A DUF924-domain-containing protein from Penicillium subrubescens posed a problem of mixed chemistry. Its largely helical site placed acidic and basic side chains among nonpolar ones, so an antibody had to cover the surface without stranding charged groups away from water.

Target sequence: MAPKTYKDVLDFWFGAKSSRDYLRPKPFWYGSPADDKYVRKHLSECYEAARDGTLDHWRVRGKGEGALTLILLLDQVPRNIFRDTPEAYATDSKAVSVSRYAIERDSL

Starting antibody Fv: VH: QVQLQQSGPEDVKPGASVKISCKASGYSLAGYIVFWNWVKQSPGKGLEWLAHIFDDGSAYYNPSLKSRATLTVDKSSSTVYLELRSLTSEDSSVYYCARVEYDIDDIPKVYWGQGTTVTVSS VL: DIVMTQTPSSLPVSLGDQASISCRSSQSLVDDDGDNWLEWYLQKPGQSPKLLIYKASTRYSGVPDRFSGSGSGTDFTLKISRVEAEDLGIYYCFQNYEAPFTFGAGTKLELK

Predicted structure:
Amino acid sequence: MAPKTYKDVLDFWFGAKSSRDYLRPKPFWYGSPADDKYVRKHLSECYEAARDGTLDHWRVRGKGEGALTLILLLDQVPRNIFRDTPEAYATDSKAVSVSRYAIERDSL
Amino acid sequence: QVQLQQSGPEDVKPGASVKISCKASGYSLAGYIVFWNWVKQSPGKGLEWLAHIFDDGSAYYNPSLKSRATLTVDKSSSTVYLELRSLTSEDSSVYYCARVEYDIDDIPKVYWGQGTTVTVSS
Amino acid sequence: DIVMTQTPSSLPVSLGDQASISCRSSQSLVDDDGDNWLEWYLQKPGQSPKLLIYKASTRYSGVPDRFSGSGSGTDFTLKISRVEAEDLGIYYCFQNYEAPFTFGAGTKLELK
């Protein structure tokens, strides 16, 4: 089941808060080809939505969790999906922009 | 405290383009997120959300615009622009901009422009 | 697209009456944190829309307490406890849960 909400994406990436593996490092963070295929299968639609602006309103959702999810989708996820290509970095500037807001929120 | 001033009315022919401006002035206490919405109101009809744009230029458009719209933002002048292309009589409407500011508690402040009437006639 | 259905389309009242306006969404507007991403707007004749209620039940700054919003998920209600002349106009519900964002068709609050 492909993630559809920012909490679904966070649960995929970090594990559900109720699970034993919550916040434990996931093997797919470190990127074998099989792991990259797994990320591509589950997060490509969310990545494309984040890239294209469909999810921009997540910047103000979940008291920072929506913004964190956008950063994940725009920064880390394309590095898995498009490993060793220029496309892996295509959304870096948008990720930086979202990161600035999330950092300002946390420091205030 | 913030006031939005939109550009004046436009009378144009089918196929033309228009570019509507919306300028913010006055004092703002907004915390960290600012974005702009555009809303259309056709004669005798309700409101339709068209698009939004954030200060970093990130924009999303209602598919109903059929890729005929472009939003841009000029941060230095606190002005946002809506360009509509290939106009038809269906585009005759009042176009509103709204500026939304969120503070760290996710409490919104919302300001509306006065509206810009666009009339498309042959 | 999320369809927003408002009822009634017209609501004739006498000043001092209670008024109640319904809004239904074609899918749930509640997020994982329990927030309902529904807003209520009032547009008076010749004016821009004005925000009354956000997150279904929270009054916007400066809005009188005779306005209250309630509901969750797909069913929402705006109530005005005692209608005043300044409350006349067209009321819209609006979802900002999922893009493209959408308004209801409006409810005209008018004198009998």

Residues were numbered sequentially along each chain, not by an antibody scheme. Binder residues carry the label VH or VL, and unlabelled residues belong to the target. All structures and effects on binding came from a prediction model, so they were plausible estimates and never measurements.

The first variant combined VH F54D, S58Q and A59L in CDR-H2. VH Phe54 had rested against target Asp56 and Arg59, VH Ser58 had hydrogen-bonded to Arg59, and VH Ala59 had grazed Asp52 and Asp56. The combination was predicted to impair binding relative to the start. No reliable pose emerged. A new carboxylate near target Asp56 may have been repelled, but the three effects could not be separated.

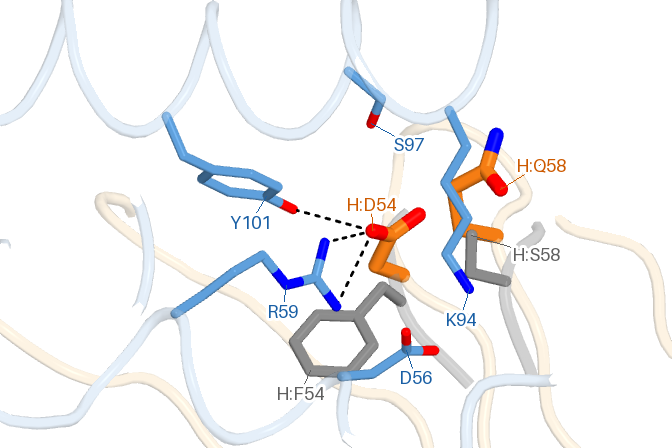
VH F54D and S58Q with target Asp56, Arg59, Lys94, Ser97 and Tyr101, showing old side chains in gray, new ones in orange and the target in blue. In every panel, a dashed line is a polar contact in that particular model; only those that persist from model to model count as bonds in the text.

VH D55L, also made from the start, replaced a CDR-H2 aspartate that only brushed Tyr101. The calculation strongly disfavored it and could not place the antibody with confidence. So slight a contact did not explain the loss, although the aspartate may have supported the loop's shape.

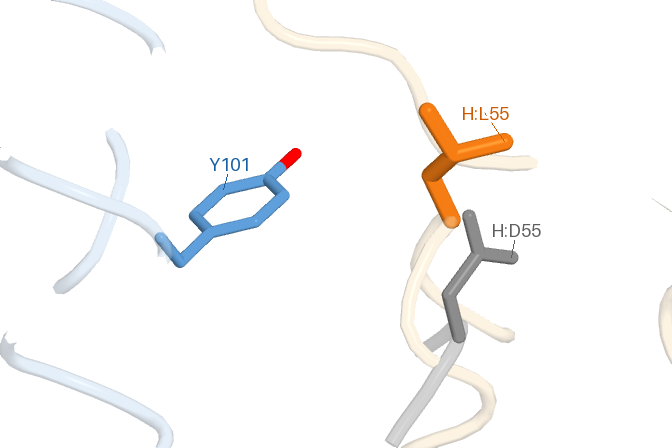
VH D55L beside target Tyr101.

Its neighbor, VH Asp56, formed a salt bridge with Arg59 and a hydrogen bond with Ser97. The replacement VH D56H was predicted to destabilize the complex greatly, and it left no dependable pose. Histidine, bulkier and mostly neutral, presumably could not reproduce the carboxylate's pairing with arginine.

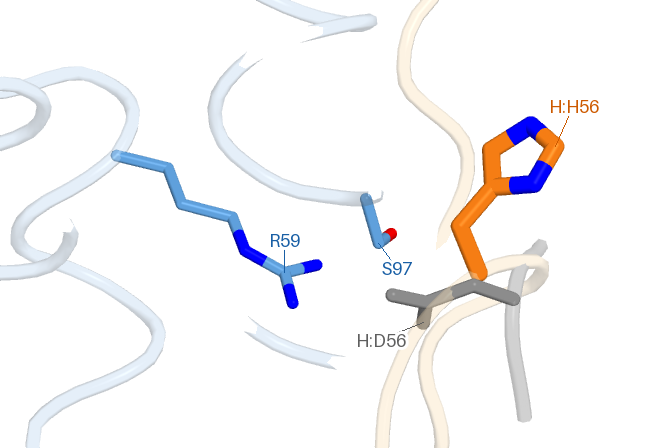
VH D56H with target Arg59 and Ser97.

In CDR-L1, VL D33S removed an aspartate that hydrogen-bonded to Tyr6 and paired with Lys7, while lying close to Glu65. The modelled interface improved, and this became the best design so far. Serine kept the bond to Tyr6, VL Asp32 was no longer close to the like charge of Asp8, and VH Ser58 switched from Arg59 to target Asp56 and Lys94. Relief of repulsion apparently outweighed the lost salt bridge.

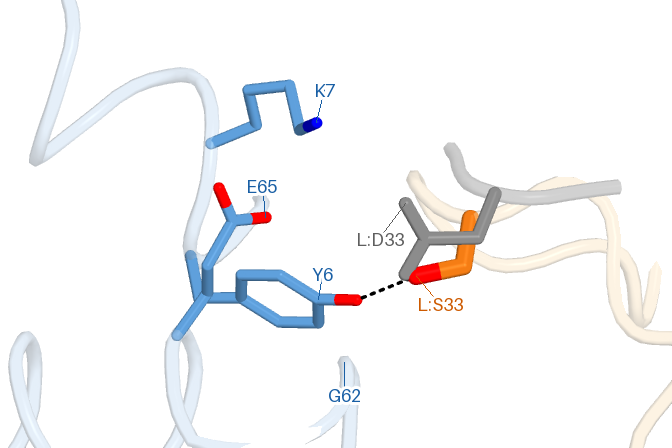
VL D33S among target Tyr6, Lys7, Gly62 and Glu65.

To that design was added VL A99P, at a CDR-L3 alanine that scarcely reached Thr54 and His57. The calculation favored the replacement, and it was carried forward. Proline packed against His57, while VL Phe101 lost its contact there. The ring probably supplied a compact nonpolar surface and may also have stiffened the loop.

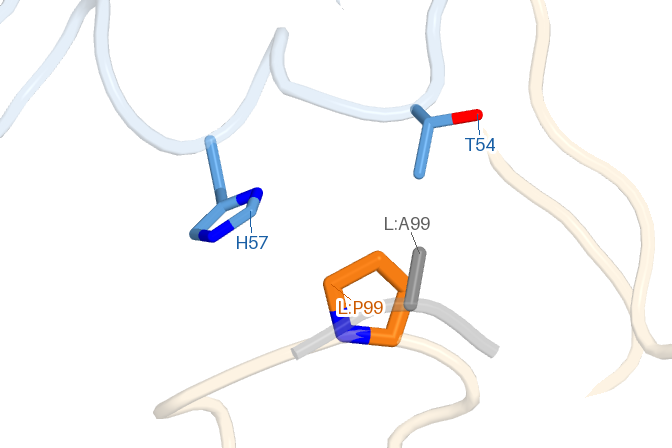
VL A99P with target Thr54 and His57.

The next variant joined VH Y32T and F54L with VL T58D. VH Tyr32 in CDR-H1 by now only skimmed Tyr101, VH Phe54 lay against target Asp56 and Arg59, and VL Thr58 in CDR-L2 had no steady contact. Together they were predicted to stabilize the complex, and all three entered the best design so far. VH Leu54 kept both partners, while the other two positions remained peripheral. VH Phe35 newly packed against target Asp56, His57 and Val60. The smaller leucine may have let this ring settle, though no replacement was tested alone.

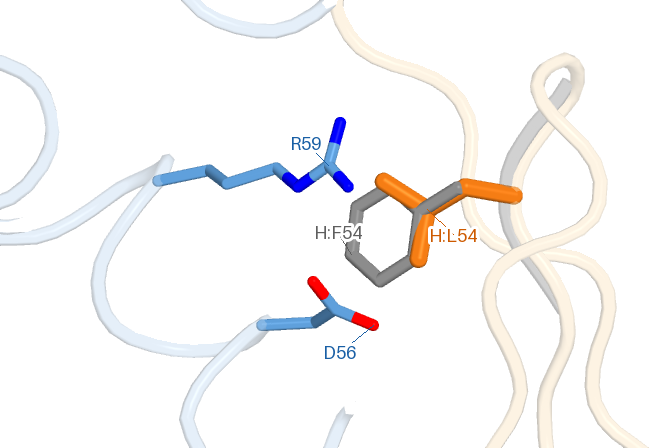
VH F54L against target Asp56 and Arg59.

VL W37Q exchanged a CDR-L1 tryptophan that lay against Arg61 for glutamine. Predicted binding hardly changed, so tryptophan was retained. Glutamine packed against the same arginine, suggesting that this contact did not require an aromatic ring.

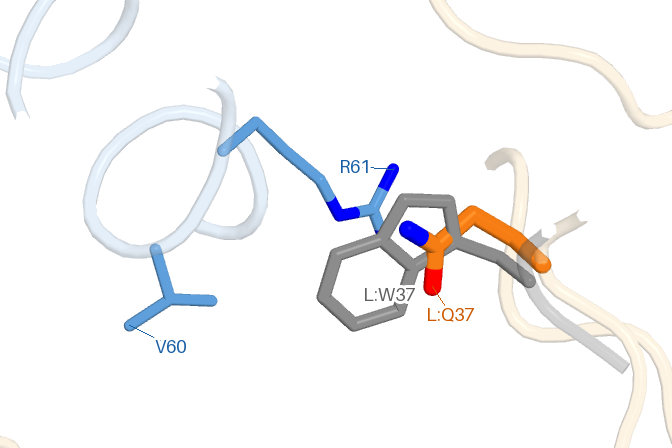
VL W37Q near target Val60 and Arg61.

VH G31P, L54F and S58M were then tried together. VH Gly31 in CDR-H1 had lightly touched Glu104, Arg105 and Leu108, VH Leu54 had covered target Asp56 and Arg59, and VH Ser58 had hydrogen-bonded to target Asp56 and Lys94. The modelled interface deteriorated sharply, and the variant was set aside. Proline gained a backbone bond to Arg105 and phenylalanine kept leucine's partners, but methionine traded serine's hydrogen bonds for packing on Lys94 and Val98. VH Phe35 also lost its packing, consistent with crowding by phenylalanine at VH 54, although the blame could not be assigned to one replacement.

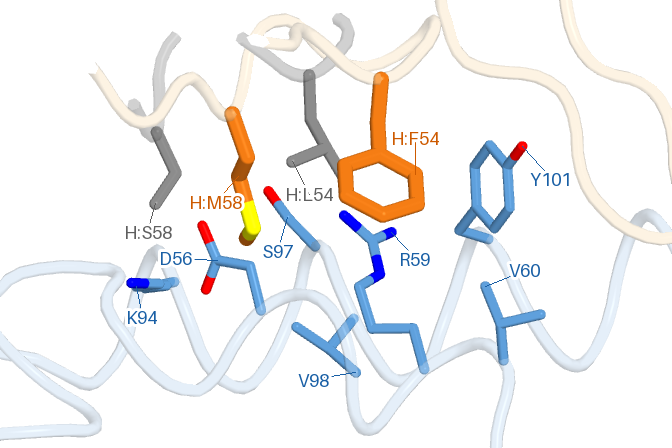
VH S58M and L54F with target residues including Asp56, Arg59, Lys94 and Val98.

Another variant combined VH G31K with VL N36S and W37Y. The glycine had skimmed the region around Arg105, VL Asn36 had no lasting contact, and VL Trp37 had leaned on Arg61. The calculation was indifferent, and none was kept. Lysine only grazed Glu104, serine made no steady contact, and tyrosine packed against Arg61, again suggesting tolerance at VL 37.

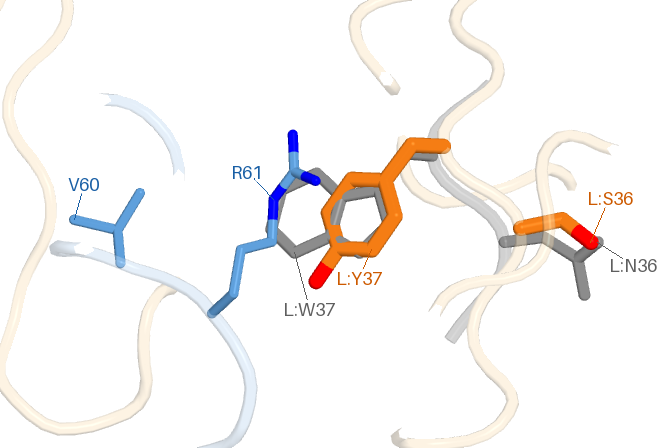
VL W37Y and N36S with target Val60 and Arg61.

VL P99T replaced the proline resting on His57. The predicted stability of the complex stayed about level, and proline remained. Threonine hydrogen-bonded to the backbone of Thr54, and VL Phe101 returned to His57, but backbone bonds from VH Ile104 to Arg105 and from VL Tyr97 to Arg61 disappeared. Gains and losses seemingly cancelled, so proline's rigidity did not appear essential.

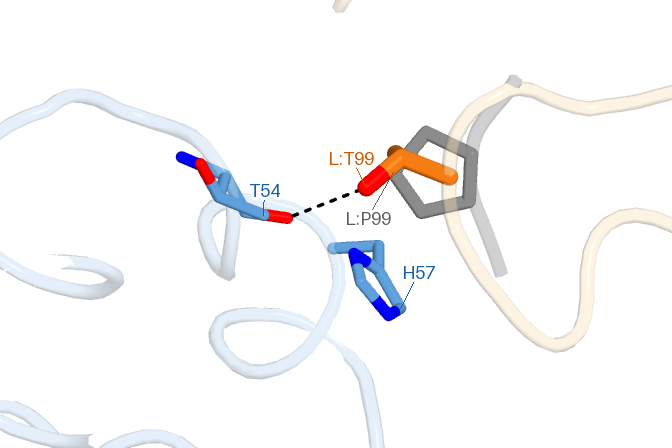
VL P99T beside target Thr54 and His57.

In CDR-H3, VH I104Y altered a residue that packed against target Arg105 and Asp106 and bonded to Arg105 through its backbone. It was neither favored nor disfavored by the calculation and was not adopted. Tyrosine preserved that bond, packed on Arg105 and Leu108, and added hydrogen bonds to the backbone of Glu104 and Arg105. These may have done little more than replace bonds to water.

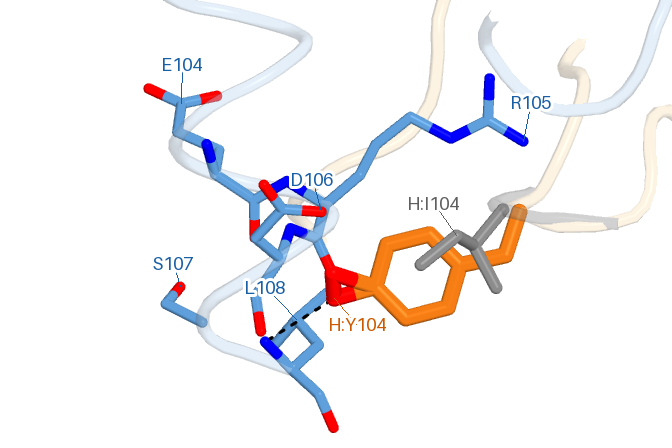
VH I104Y with the target stretch from Glu104 to Leu108.

VH Y60F removed the hydroxyl from a CDR-H2 tyrosine lying against Thr54. The modelled interface was essentially unchanged, and tyrosine stayed. Phenylalanine made the same contact, which implied that the ring sufficed.

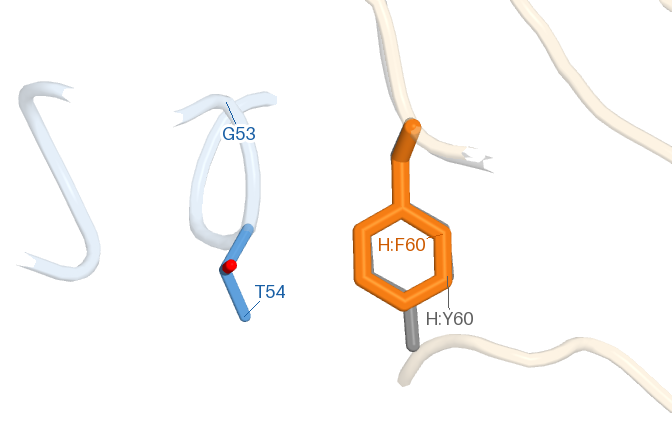
VH Y60F near target Gly53 and Thr54.

VH G31I put a branched nonpolar side chain where glycine had just reached Glu104, Arg105 and Leu108. No clear effect on binding was predicted, so the best design so far stood. Isoleucine packed against Leu108, a contact perhaps too exposed to contribute much.

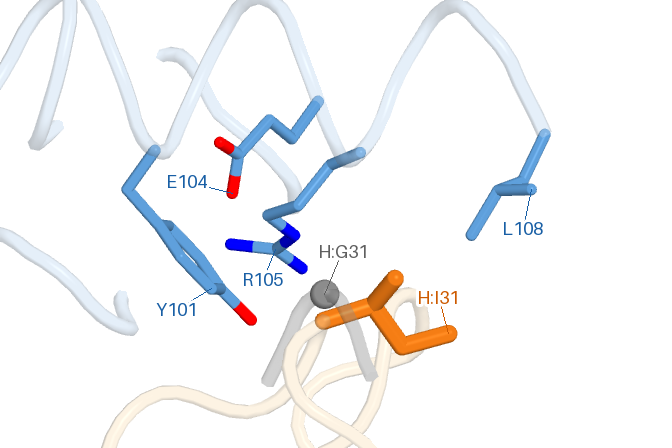
VH G31I with target Tyr101, Glu104, Arg105 and Leu108.

VH Y102L and D105Q in CDR-H3 were combined with VL D32I in CDR-L1. VH Tyr102 had packed against Val60, and VH Asp105 had brushed Lys63 and Arg105. VL Asp32 had nestled along Thr5, Tyr6 and Lys7, hydrogen-bonding to the threonine and to the backbone of the other two. This variant was predicted to impair binding severely and was discarded. Leucine still reached Val60 and gained a backbone bond to Arg105, glutamine had no steady partner, and VH Asp106 lost its bond to the Lys63 backbone. Isoleucine touched Tyr6 and Lys7 but made none of the aspartate's hydrogen bonds. Their loss was a plausible cause, though not an isolated one.

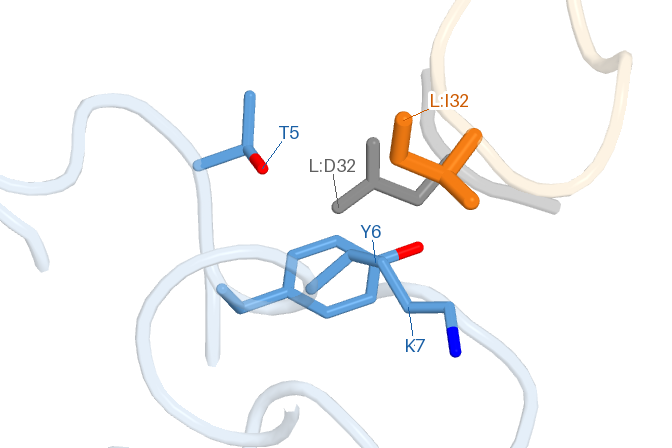
VL D32I against target Thr5, Tyr6 and Lys7.

VH G31K was also tested alone, at the glycine bordering Glu104, Arg105 and Leu108. The calculation showed no real preference, and glycine was retained. Lysine packed against Glu104 and Leu108 without forming a salt bridge, so its charge probably remained in water.

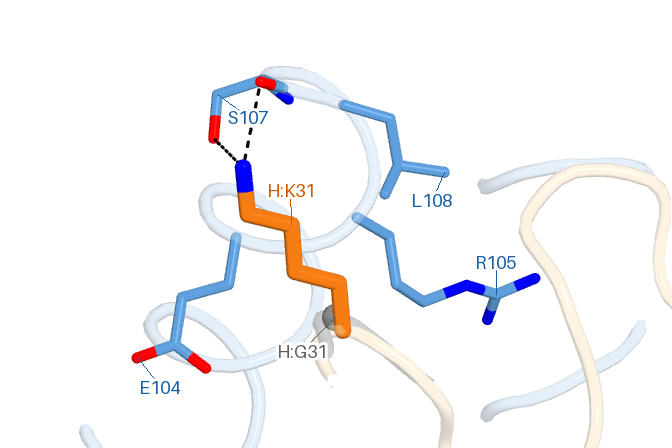
VH G31K with target Glu104, Arg105, Ser107 and Leu108.

VH F35Y, A59K and D106E changed all three VH loops. VH Phe35 had covered target Asp56, His57 and Val60, and VH Ala59 had grazed Asp52, Gly53 and Asp56. VH Asp106 had packed on Val60 and Lys63, bonded to the Lys63 backbone and formed a salt bridge with Arg105. The modelled interface held about even, and the variant was not kept. Tyrosine exchanged the His57 contact for a bond to the backbone of target Asp56, while lysine stayed marginal. Glutamate lost the salt bridge but added a bond to the Gly62 backbone. These trades may have offset one another.

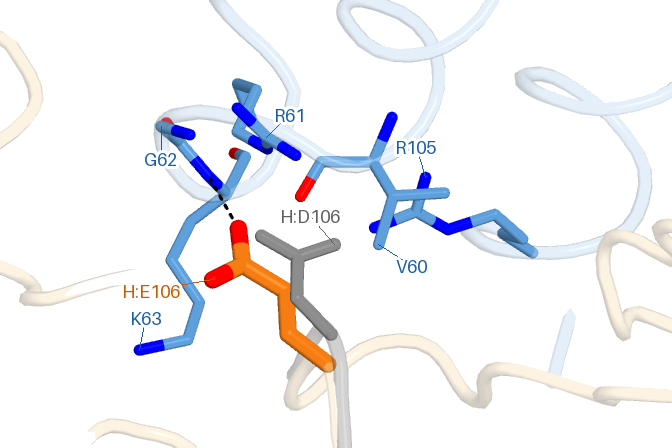
VH D106E with target Val60, Arg61, Gly62, Lys63 and Arg105.

The best design overall therefore carried VH Y32T and F54L with VL D33S, T58D and A99P. It was predicted to bind far better than the start, and its interface was modelled with confidence.

Final sequence: VH: QVQLQQSGPEDVKPGASVKISCKASGYSLAGTIVFWNWVKQSPGKGLEWLAHILDDGSAYYNPSLKSRATLTVDKSSSTVYLELRSLTSEDSSVYYCARVEYDIDDIPKVYWGQGTTVTVSS VL: DIVMTQTPSSLPVSLGDQASISCRSSQSLVDDSGDNWLEWYLQKPGQSPKLLIYKASDRYSGVPDRFSGSGSGTDFTLKISRVEAEDLGIYYCFQNYEPPFTFGAGTKLELK

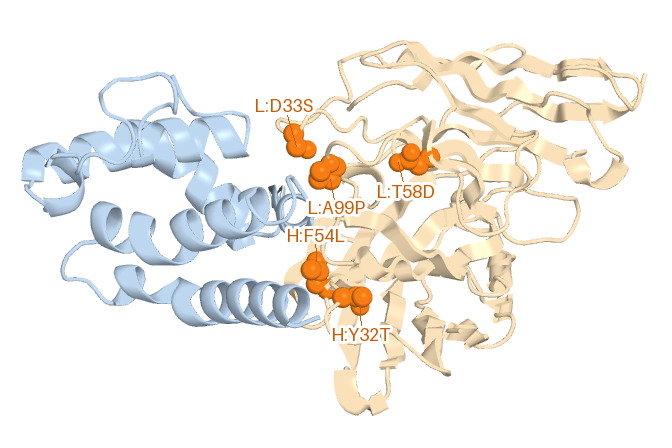
The final complex, with the target in pale blue, the binder in pale orange and side chains that differ from the start as orange spheres.

Taken together, the predictions favored a nonpolar center surrounded by well-placed polar groups. VH Ile33, Phe35 and Tyr102 covered target Val60, and leucine at VH 54 accompanied the packing of VH Phe35. Around them, VH Asp56 paired with Arg59, VH Asp106 with Arg105, VH Ser58 with target Asp56 and Lys94, and VL Asp32 with the segment from Thr5 to Lys7. Backbone groups in CDR-H3 and CDR-L3 held Arg105 and Arg61, respectively. Neutral serine was preferred to aspartate at VL 33, near Glu65, and proline or threonine suited VL 99.

The calculation disfavored replacing VH Asp55 with leucine or VH Asp56 with histidine. It also disfavored combinations that put an acid at VH 54 or nonpolar side chains at VH 58 or VL 32. VH 31, 60 and 104 and VL 37 tolerated substitution, but extra contacts there brought no clear predicted gain.